Design review of a nanobody against a Paenibacillus SLH domain-containing protein

The starting design was a 125-residue nanobody modelled against an SLH domain-containing protein from Paenibacillus, possibly a single domain of it. Every structure and outcome described here was a computed prediction, not an experimental measurement.

Target sequence: MSDTVTAKTFWVWTDKAAAKNPAYSRSGEPVWEKDLYNAPQWMIDQGLIQDAGDVDKEGQMSIFDLMG

Starting design: DVQLVESGGGLVQPGGSLRLSCAASGFTFSRADMGWFRQAPGKEREFIGAIIAKGGEKYYADSEQGRFTISRDNSKNTLYLQMNSLRPEDTAVYYCAKLLMYDRGGDYIITKIYWGQGTLVTVSS

In silico complex, binder last:
Amino acid sequence: MSDTVTAKTFWVWTDKAAAKNPAYSRSGEPVWEKDLYNAPQWMIDQGLIQDAGDVDKEGQMSIFDLMG
Amino acid sequence: DVQLVESGGGLVQPGGSLRLSCAASGFTFSRADMGWFRQAPGKEREFIGAIIAKGGEKYYADSEQGRFTISRDNSKNTLYLQMNSLRPEDTAVYYCAKLLMYDRGGDYIITKIYWGQGTLVTVSS
């Protein structure tokens, strides 16, 4: 794993990944566990993953929301 | 693959106590934020509380009124829920959860929840 990139938060799939491999990748969903924090550079180069903090997901829930 | 298996549920009398366990595998437990939820019949799944891996901070739903305590044992990859002063309204299926979250301005934004199978707690005379 010599060419890996560490996410600021964790890696999630992009729309491009979902279109390319819909059986394995859903846009905005976390990548598989082994690459969750450190992913191969080629996935970034191909636009397949992005940092979760850069995704604007409608209806995101927070811990403070759940508390009441 | 994230796997969460709850245990310790059962029948308990009102005013009693119960400790639930959640055996975790398929991820680095010590780095994971974890939580407990429950679902009473005919109701939506309800948040009970969460424990943050970094620092061990604990957050509880305002409605729990201090009766429940979340803890974890990283050496055993196990999450716990201690429930005291149980009432019939606590009857529900209790779910262990892995919370994939990130910090934004001092709050934690939930991206994904991985659910366990659930364990039934019945509080009745």
């Amino acid at each position: 794993m010599s060419d890996t990139v560490t996410a600021k938060t964790f890696w999630v799939w992009t729309d491009k990944a979902a279109a390319k491999n819909p059986a394995y990748s859903r846009s905005g969903e976390p990548v598989w566990e082994k690459d969750l924090y450190n992913a191969p550079q080629w996935m970034i180069d191909q636009g397949l993953i992005q940092d979760a903090g850069d995704v604007d997901k409608e209806g995101q829930m927070s811990i403070f929301d759940l508390m009441g | 693959d994230v796997q969460l298996v709850e245990s310790g549920g059962g029948l308990v009398q009102p005013g009693g106590s119960l400790r639930l366990s959640c055996a975790a595998s398929g991820f680095t437990f010590s780095r994971a934020d974890m939580g407990w939820f429950r679902q009473a019949p005919g109701k939506e799944r309800e948040f009970i509380g969460a424990i943050i891996a970094k620092g061990g901070e604990k957050y509880y739903a305002d409605s729990e009124q201090g009766r429940f305590t979340i803890s974890r044992d990283n050496s055993k990859n196990t999450l716990y829920l201690q429930m005291n002063s149980l009432r019939p309204e606590d009857t529900a299926v209790y779910y262990c959860a892995k919370l994939l979250m990130y910090d934004r301005g001092g709050d934690y934004i939930i991206t994904k929840i991985y659910w366990g199978q659930g364990t039934l707690v019945t509080v009745s005379s």

Residues are numbered sequentially along each chain, not by an antibody scheme. The binder sat on the target mainly through CDR3. Its Tyr108 and Ile110 paired backbone to backbone with target Ile63 and Met61, while its Asp107 hydrogen-bonded to target Ser62 and the backbone of Phe64. Binder Leu100, Tyr102 and Thr111 gathered around target Phe10, and binder Lys98 and Lys112 formed salt bridges with target Glu33 and Glu29. Outside CDR3, binder Phe37, Phe47, Tyr59 and Asp62 met the target's C-terminal helix.

Each step made one swap in the parent sequence, meaning the best design up to that point.

1. Arginine 31 to proline, in CDR1, was predicted to weaken binding and was dropped. Arg31 had made no steady contact with the target, and the variant could not be placed reliably, so contacts did not explain the loss. Proline restricts the backbone and may have disturbed the loop's shape.

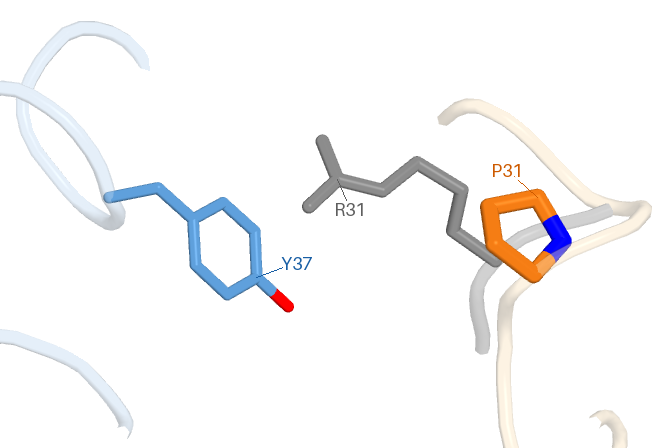
Arginine 31 to proline, with the old side chain in gray, the new one in orange and target Tyr37 in blue. These views use one predicted model apiece and draw its polar contacts as dashes; the description keeps to bonds found in a majority of the models.

2. With tyrosine 108 to valine, in CDR3, the variant and the parent sequence were predicted to bind about equally, so the parent stayed. Valine kept the backbone hydrogen bond and packing with target Ile63 and also touched Phe64. Binder Ile110 gained contact with Ile63, while binder Asp107 lost its hold on Phe64. A backbone bond needs no aromatic ring, which may explain the tolerance.

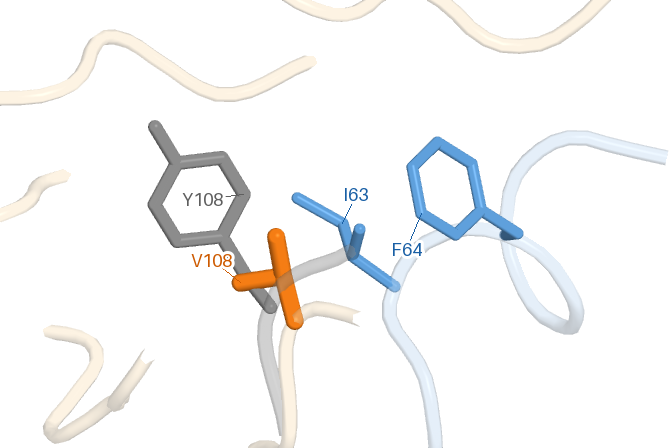
Tyrosine 108 to valine, with target Ile63 and Phe64.

3. Modelled binding after isoleucine 110 to valine, in CDR3, improved, and the swap was carried forward. The backbone bond to target Met61 remained, but the side chain now rested against Met61 and Ser62 instead of Leu66. Being one carbon smaller, valine may have fitted better beside this stretch of target backbone, although binder Asp107 lost its hydrogen bond to target Phe64.

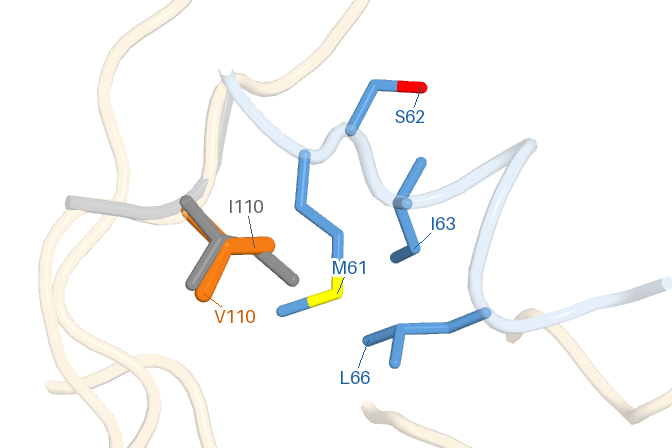
Isoleucine 110 to valine, with target Met61, Ser62, Ile63 and Leu66.

4. For the arginine 104 to histidine variant, in CDR3, predicted binding improved, making it the new parent sequence. Arginine had only grazed target Gly53, Val55 and Gln60, whereas histidine settled against Lys57. Binder Tyr102 also reached Lys57 while losing a hydrogen bond to Gln60, and binder Asp107 recovered its bond to the target Phe64 backbone. A mostly neutral ring plausibly made a better neighbour for lysine than a positively charged arginine did.

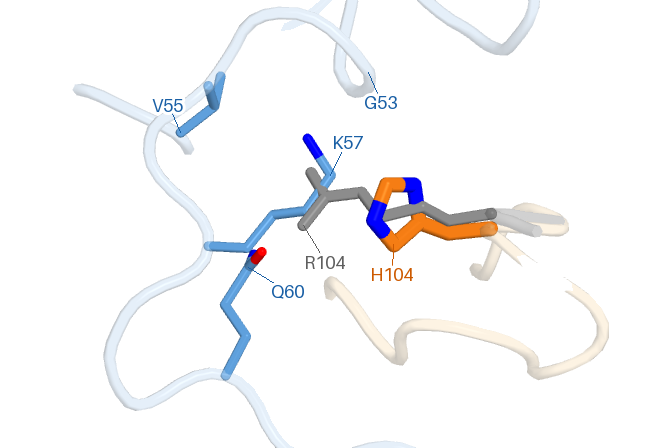
Arginine 104 to histidine, with target Gly53, Val55, Lys57 and Gln60.

5. Aspartate 107 to tyrosine, in CDR3, gave a variant expected to bind more weakly than the parent sequence, and it was set aside. Tyrosine still lay against target Phe64 but lost the hydrogen bonds to Ser62 and the Phe64 backbone. Aspartate is well suited to accepting such bonds at the start of a helix, and ring packing apparently could not compensate.

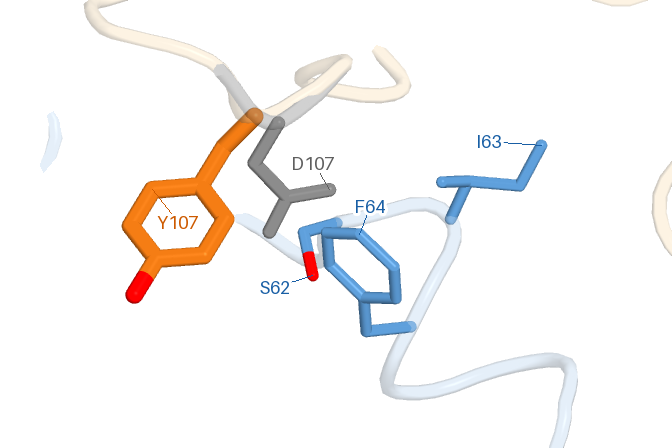
Aspartate 107 to tyrosine, with target Ser62, Ile63 and Phe64.

6. Computed binding after aspartate 107 to leucine deteriorated, and aspartate stayed. Leucine has a similar branched shape but no polar tip, so it kept the packing with target Phe64 and forfeited the hydrogen bonds. A new contact between binder Tyr59 and Phe64 did not make up the difference.

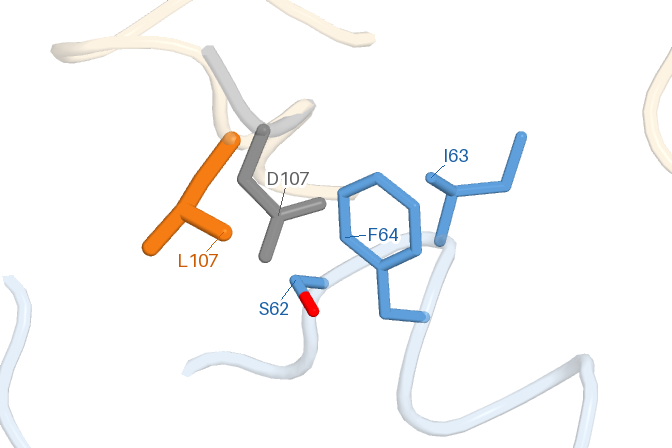
Aspartate 107 to leucine, with target Ser62, Ile63 and Phe64.

7. For the aspartate 107 to methionine variant, binding was predicted to weaken, and the swap was discarded. Methionine likewise touched target Phe64 without hydrogen bonding, and binder Tyr102 lost a bond to the backbone of target Ala52. Aromatic, branched and flexible replacements had all fallen short, which pointed to aspartate's polar bonds as the feature that mattered.

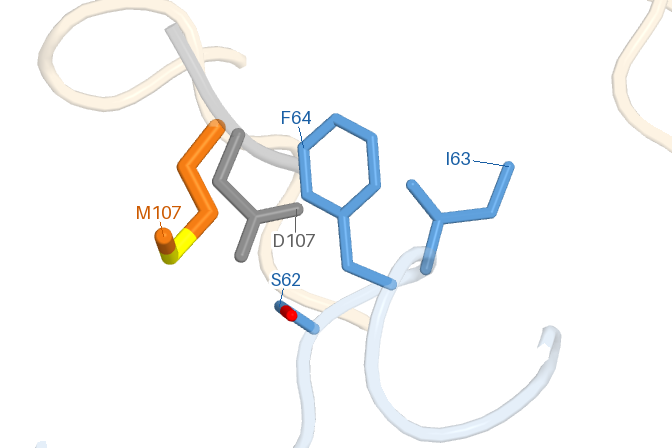
Aspartate 107 to methionine, with target Ser62, Ile63 and Phe64.

8. Threonine 111 to tyrosine, in CDR3, gave a variant predicted to bind more tightly than the parent sequence, which it replaced. Threonine had reached only target Phe10. Tyrosine also met Val12, Gly28, Pro30, Ala52 and Lys57, and hydrogen-bonded to the Gly28 backbone. It seemed to fill a largely nonpolar pocket that threonine had left open. The gain came despite lost contacts between binder Phe37 and target Leu66, binder Asp62 and target Met67, and binder Tyr102 and the target Ala52 backbone.

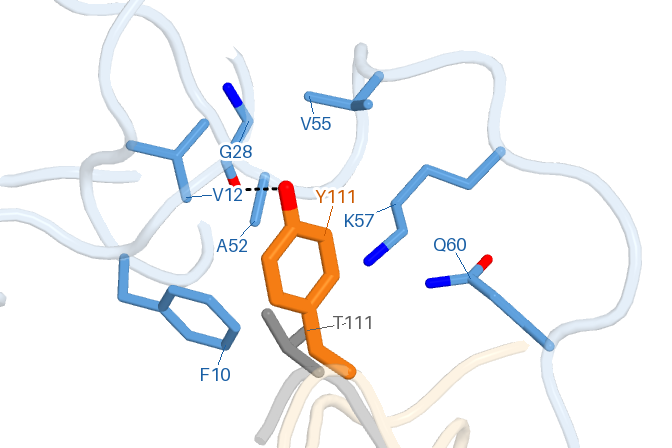
Threonine 111 to tyrosine, with target Phe10, Val12, Gly28, Ala52, Val55, Lys57 and Gln60.

9. Modelled binding after tyrosine 111 to isoleucine deteriorated sharply, so tyrosine was retained. Isoleucine kept the contact with target Phe10 but lost the rest of the pocket and the Gly28 bond. Binder Phe37 and Tyr102 regained target Leu66 and Lys57, respectively, without rescuing it. Hydrophobicity without a ring's reach appeared insufficient.

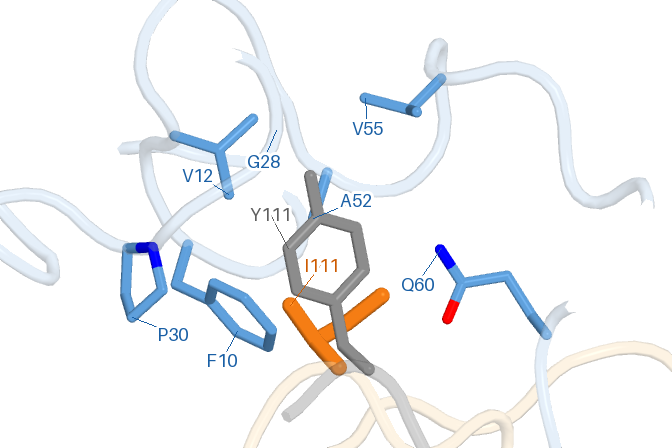
Tyrosine 111 to isoleucine, with target Phe10, Val12, Gly28, Pro30, Ala52, Val55 and Gln60.

10. For the arginine 31 to tyrosine variant, predicted binding was essentially unchanged, and the parent sequence stood. By this stage binder Arg31 lay against target Tyr37, whereas the new tyrosine found no lasting partner. The contact with Tyr37 therefore seemed to contribute little.

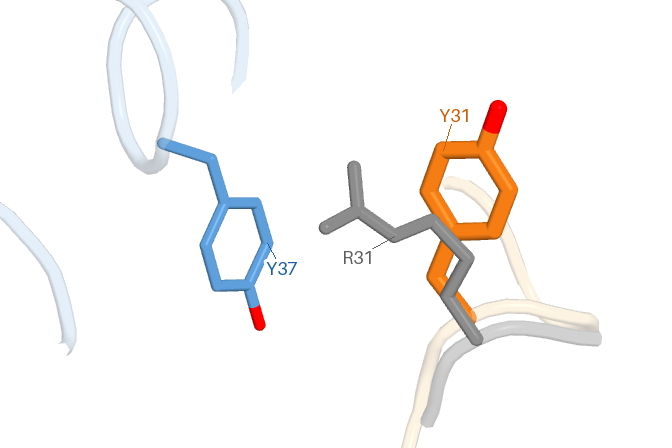
Arginine 31 to tyrosine, with target Tyr37.

11. With arginine 31 to valine, the variant was expected to bind about as well as the parent sequence, and it was not adopted. The contact with target Tyr37 again disappeared, while binder Asp62 picked up packing with target Met67. Tolerance of both tyrosine and valine suggested that the earlier loss came from introducing proline rather than removing arginine.

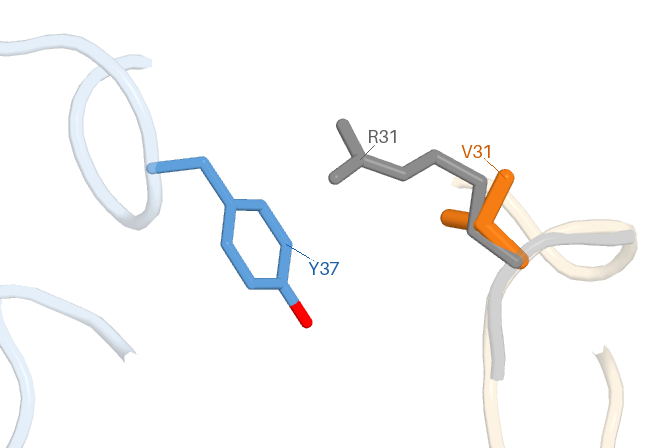
Arginine 31 to valine, with target Tyr37.

12. Computed binding after tyrosine 59 to methionine, in CDR2, remained comparable, and tyrosine stayed. Methionine covered target Ile63 and Met67 but not Phe64. Binder Phe37 and Phe47 gained contacts with the same helix, while binder Asp107 lost its bond to target Phe64 and binder Val110 its packing with target Met61. This greasy helix face apparently accepted a flexible nonpolar chain as readily as a ring.

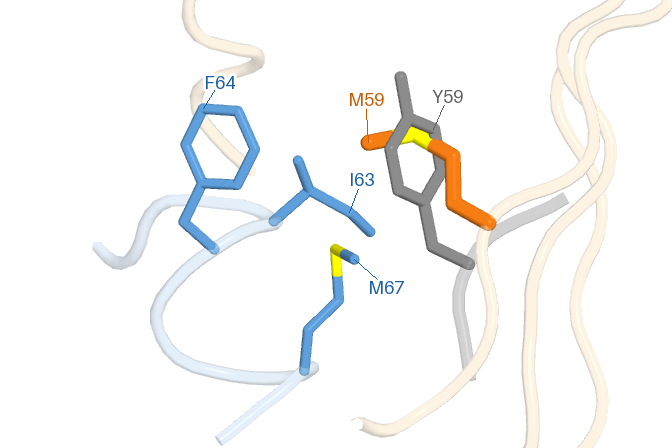
Tyrosine 59 to methionine, with target Ile63, Phe64 and Met67.

13. For the leucine 100 to valine variant, in CDR3, binding was predicted to deteriorate, and the swap was dropped. The shorter side chain held target Phe10 but no longer reached Pro30. Binder Lys112 also left Pro30, and target Glu33 lost its salt bridge with binder Lys98 and its contact with binder Phe27. New contacts with target Glu29 and Val55 did not compensate. Leucine's length may have helped seat the surrounding residues.

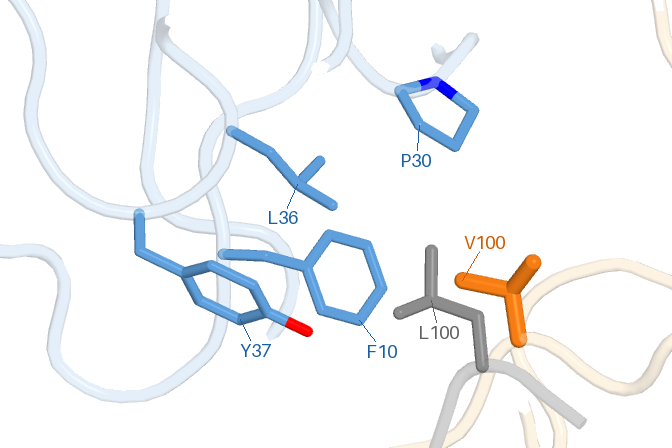
Leucine 100 to valine, with target Phe10, Pro30, Leu36 and Tyr37.

14. Tyrosine 111 to proline gave a variant predicted to bind far more weakly than the parent sequence, and it was rejected. Proline touched target Phe10 and Gln60 but gave up the wider pocket and the Gly28 bond, and binder Val110 lost its packing with target Met61. Other binder residues gained contacts with target Lys57 and Leu66, but the vacated pocket probably outweighed them.

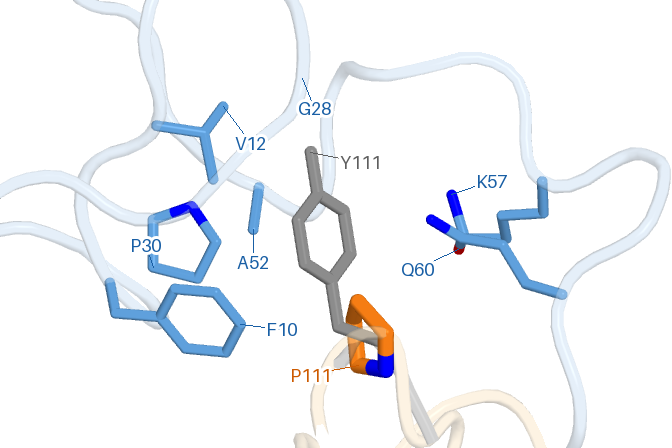
Tyrosine 111 to proline, with target Phe10, Val12, Gly28, Pro30, Ala52, Lys57 and Gln60.

15. Modelled binding after tyrosine 111 to phenylalanine deteriorated, leaving the parent sequence in place. The ring still met target Phe10, Val12, Pro30, Ala52 and Lys57, but the packing and hydrogen bond with Gly28 were gone. This swap isolated the contribution of the hydroxyl. The loss was smaller than with isoleucine or proline, suggesting that the ring helped as well.

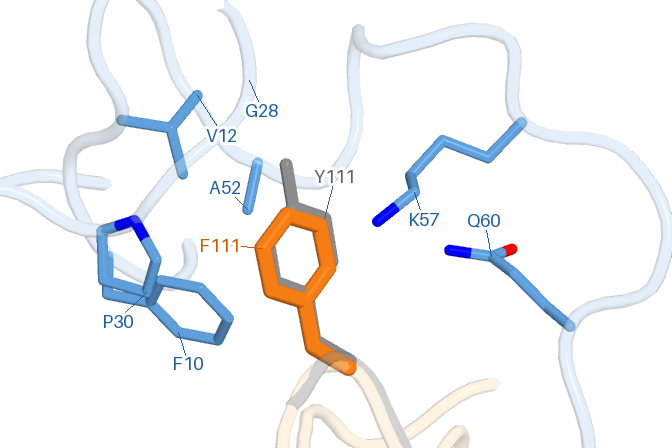
Tyrosine 111 to phenylalanine, with target Phe10, Val12, Gly28, Pro30, Ala52, Lys57 and Gln60.

16. For the glycine 26 to aspartate variant, in CDR1, predicted binding stayed about level, and glycine was kept. Either residue merely brushed target Glu33, and binder Asp62 gained packing with target Met67. The position was probably too peripheral for the added negative charge to matter.

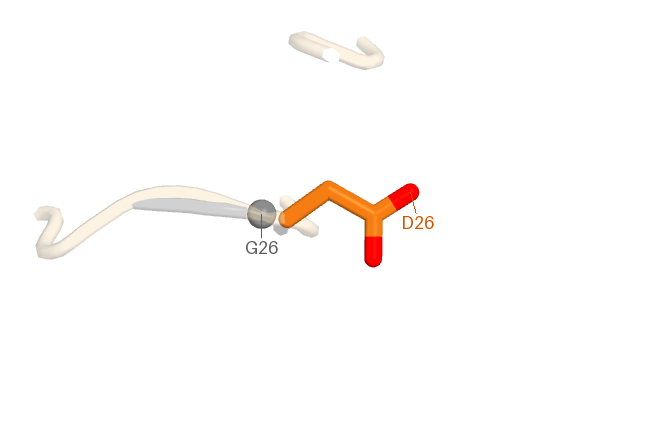
Glycine 26 to aspartate, with no target residue near enough to be drawn.

17. Valine 110 to tyrosine gave a variant expected to bind much more weakly than the parent sequence, so valine stayed. Tyrosine kept the backbone bond and packing with target Met61 and traded Ser62 for Leu66. Binder Tyr102 and Ile109 even gained contacts with target Gln60 and Ser62, so contacts alone did not explain the drop. Isoleucine had also reached Leu66 and fared worse than valine, hinting that space here was limited.

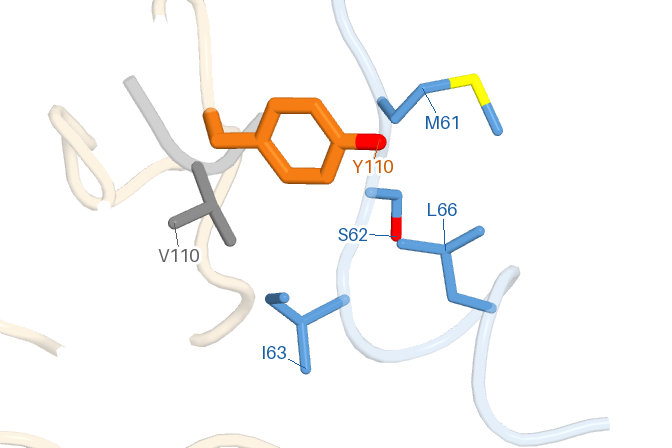
Valine 110 to tyrosine, with target Met61, Ser62, Ile63 and Leu66.

18. Computed binding after leucine 100 to tyrosine remained comparable, and the swap was not carried forward. Tyrosine preserved the contacts with target Phe10 and Pro30, added Leu36 and hydrogen-bonded to Glu33. Binder Val110 shifted its packing from target Met61 to Ile63, and binder Tyr111 reached target Val55. Taken with the valine result at position 100, this suggested that reaching Pro30 mattered, while further contacts brought no net benefit.

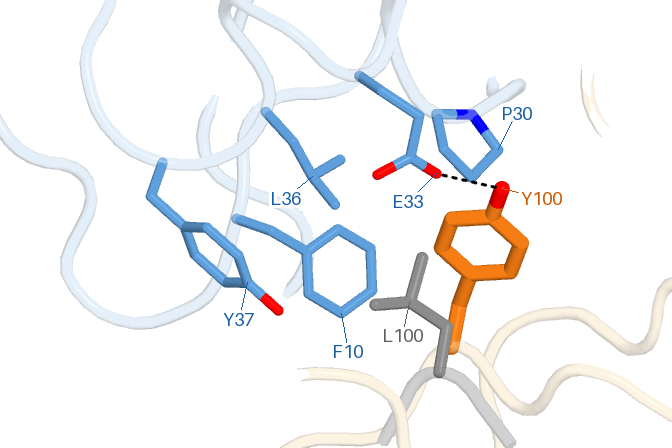
Leucine 100 to tyrosine, with target Phe10, Pro30, Glu33, Leu36 and Tyr37.

19. For the tyrosine 59 to phenylalanine variant, binding was predicted to remain much the same, and the parent sequence was retained. Like methionine, phenylalanine covered target Ile63 and Met67 and let go of Phe64, while binder Asp62 gained packing with Met67. The hydroxyl appeared dispensable here, unlike that of binder Tyr111, which had a hydrogen-bond partner on the target.

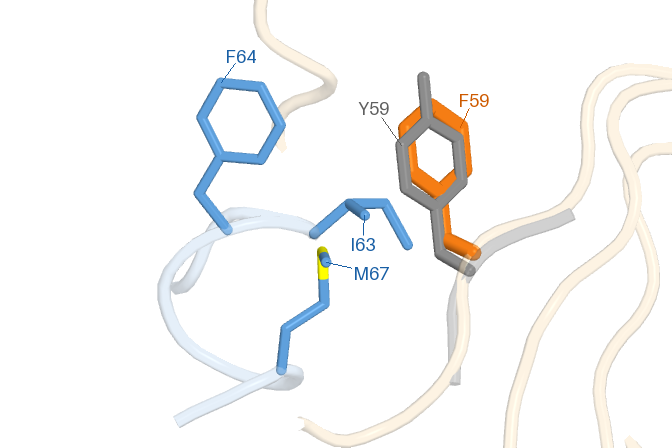
Tyrosine 59 to phenylalanine, with target Ile63, Phe64 and Met67.

The best design overall was the one reached in step 8, combining isoleucine 110 to valine, arginine 104 to histidine and threonine 111 to tyrosine. It was predicted to bind far better than the starting design, with moderate confidence in its modelled interface.

Final design: DVQLVESGGGLVQPGGSLRLSCAASGFTFSRADMGWFRQAPGKEREFIGAIIAKGGEKYYADSEQGRFTISRDNSKNTLYLQMNSLRPEDTAVYYCAKLLMYDHGGDYIVYKIYWGQGTLVTVSS

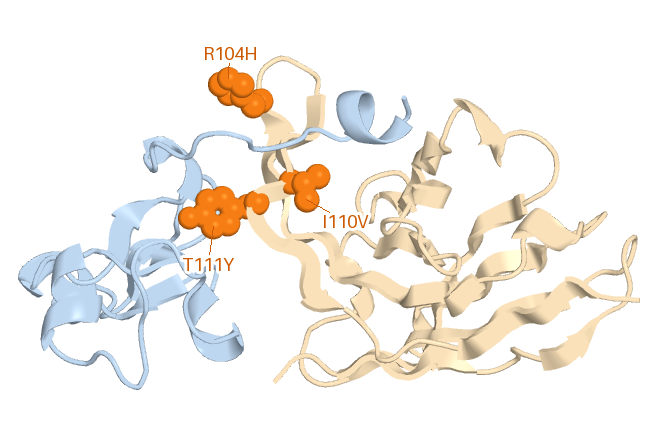
The whole final complex, with the target in pale blue, the binder in pale orange and the side chains that differ from the start as orange spheres.

Against this target, the predictions favored a CDR3 that paired its backbone with target Met61 and Ile63 and placed a tyrosine at binder position 111, with its ring in the pocket around target Phe10 and its hydroxyl at the Gly28 backbone. They also favored aspartate at binder position 107, for hydrogen bonds to target Ser62 and Phe64, and a compact valine at 110. Position 100 did best with a side chain long enough to span target Phe10 and Pro30, either leucine or tyrosine. Histidine was preferred to arginine at 104, though its contact with target Lys57 did not persist in the final design. Binder Tyr102 and the salt bridges from Lys98 and Lys112 remained in the interface but were never tested directly.

The predictions left some freedom at binder position 59, among large hydrophobic side chains, and were indifferent to aspartate at 26, tyrosine or valine at 31, and valine at 108. They weighed against proline at 31, valine at 100, hydrophobic replacements at 107 and loss of the hydroxyl at 111, and most heavily against a bulky ring at 110 or loss of the ring at 111.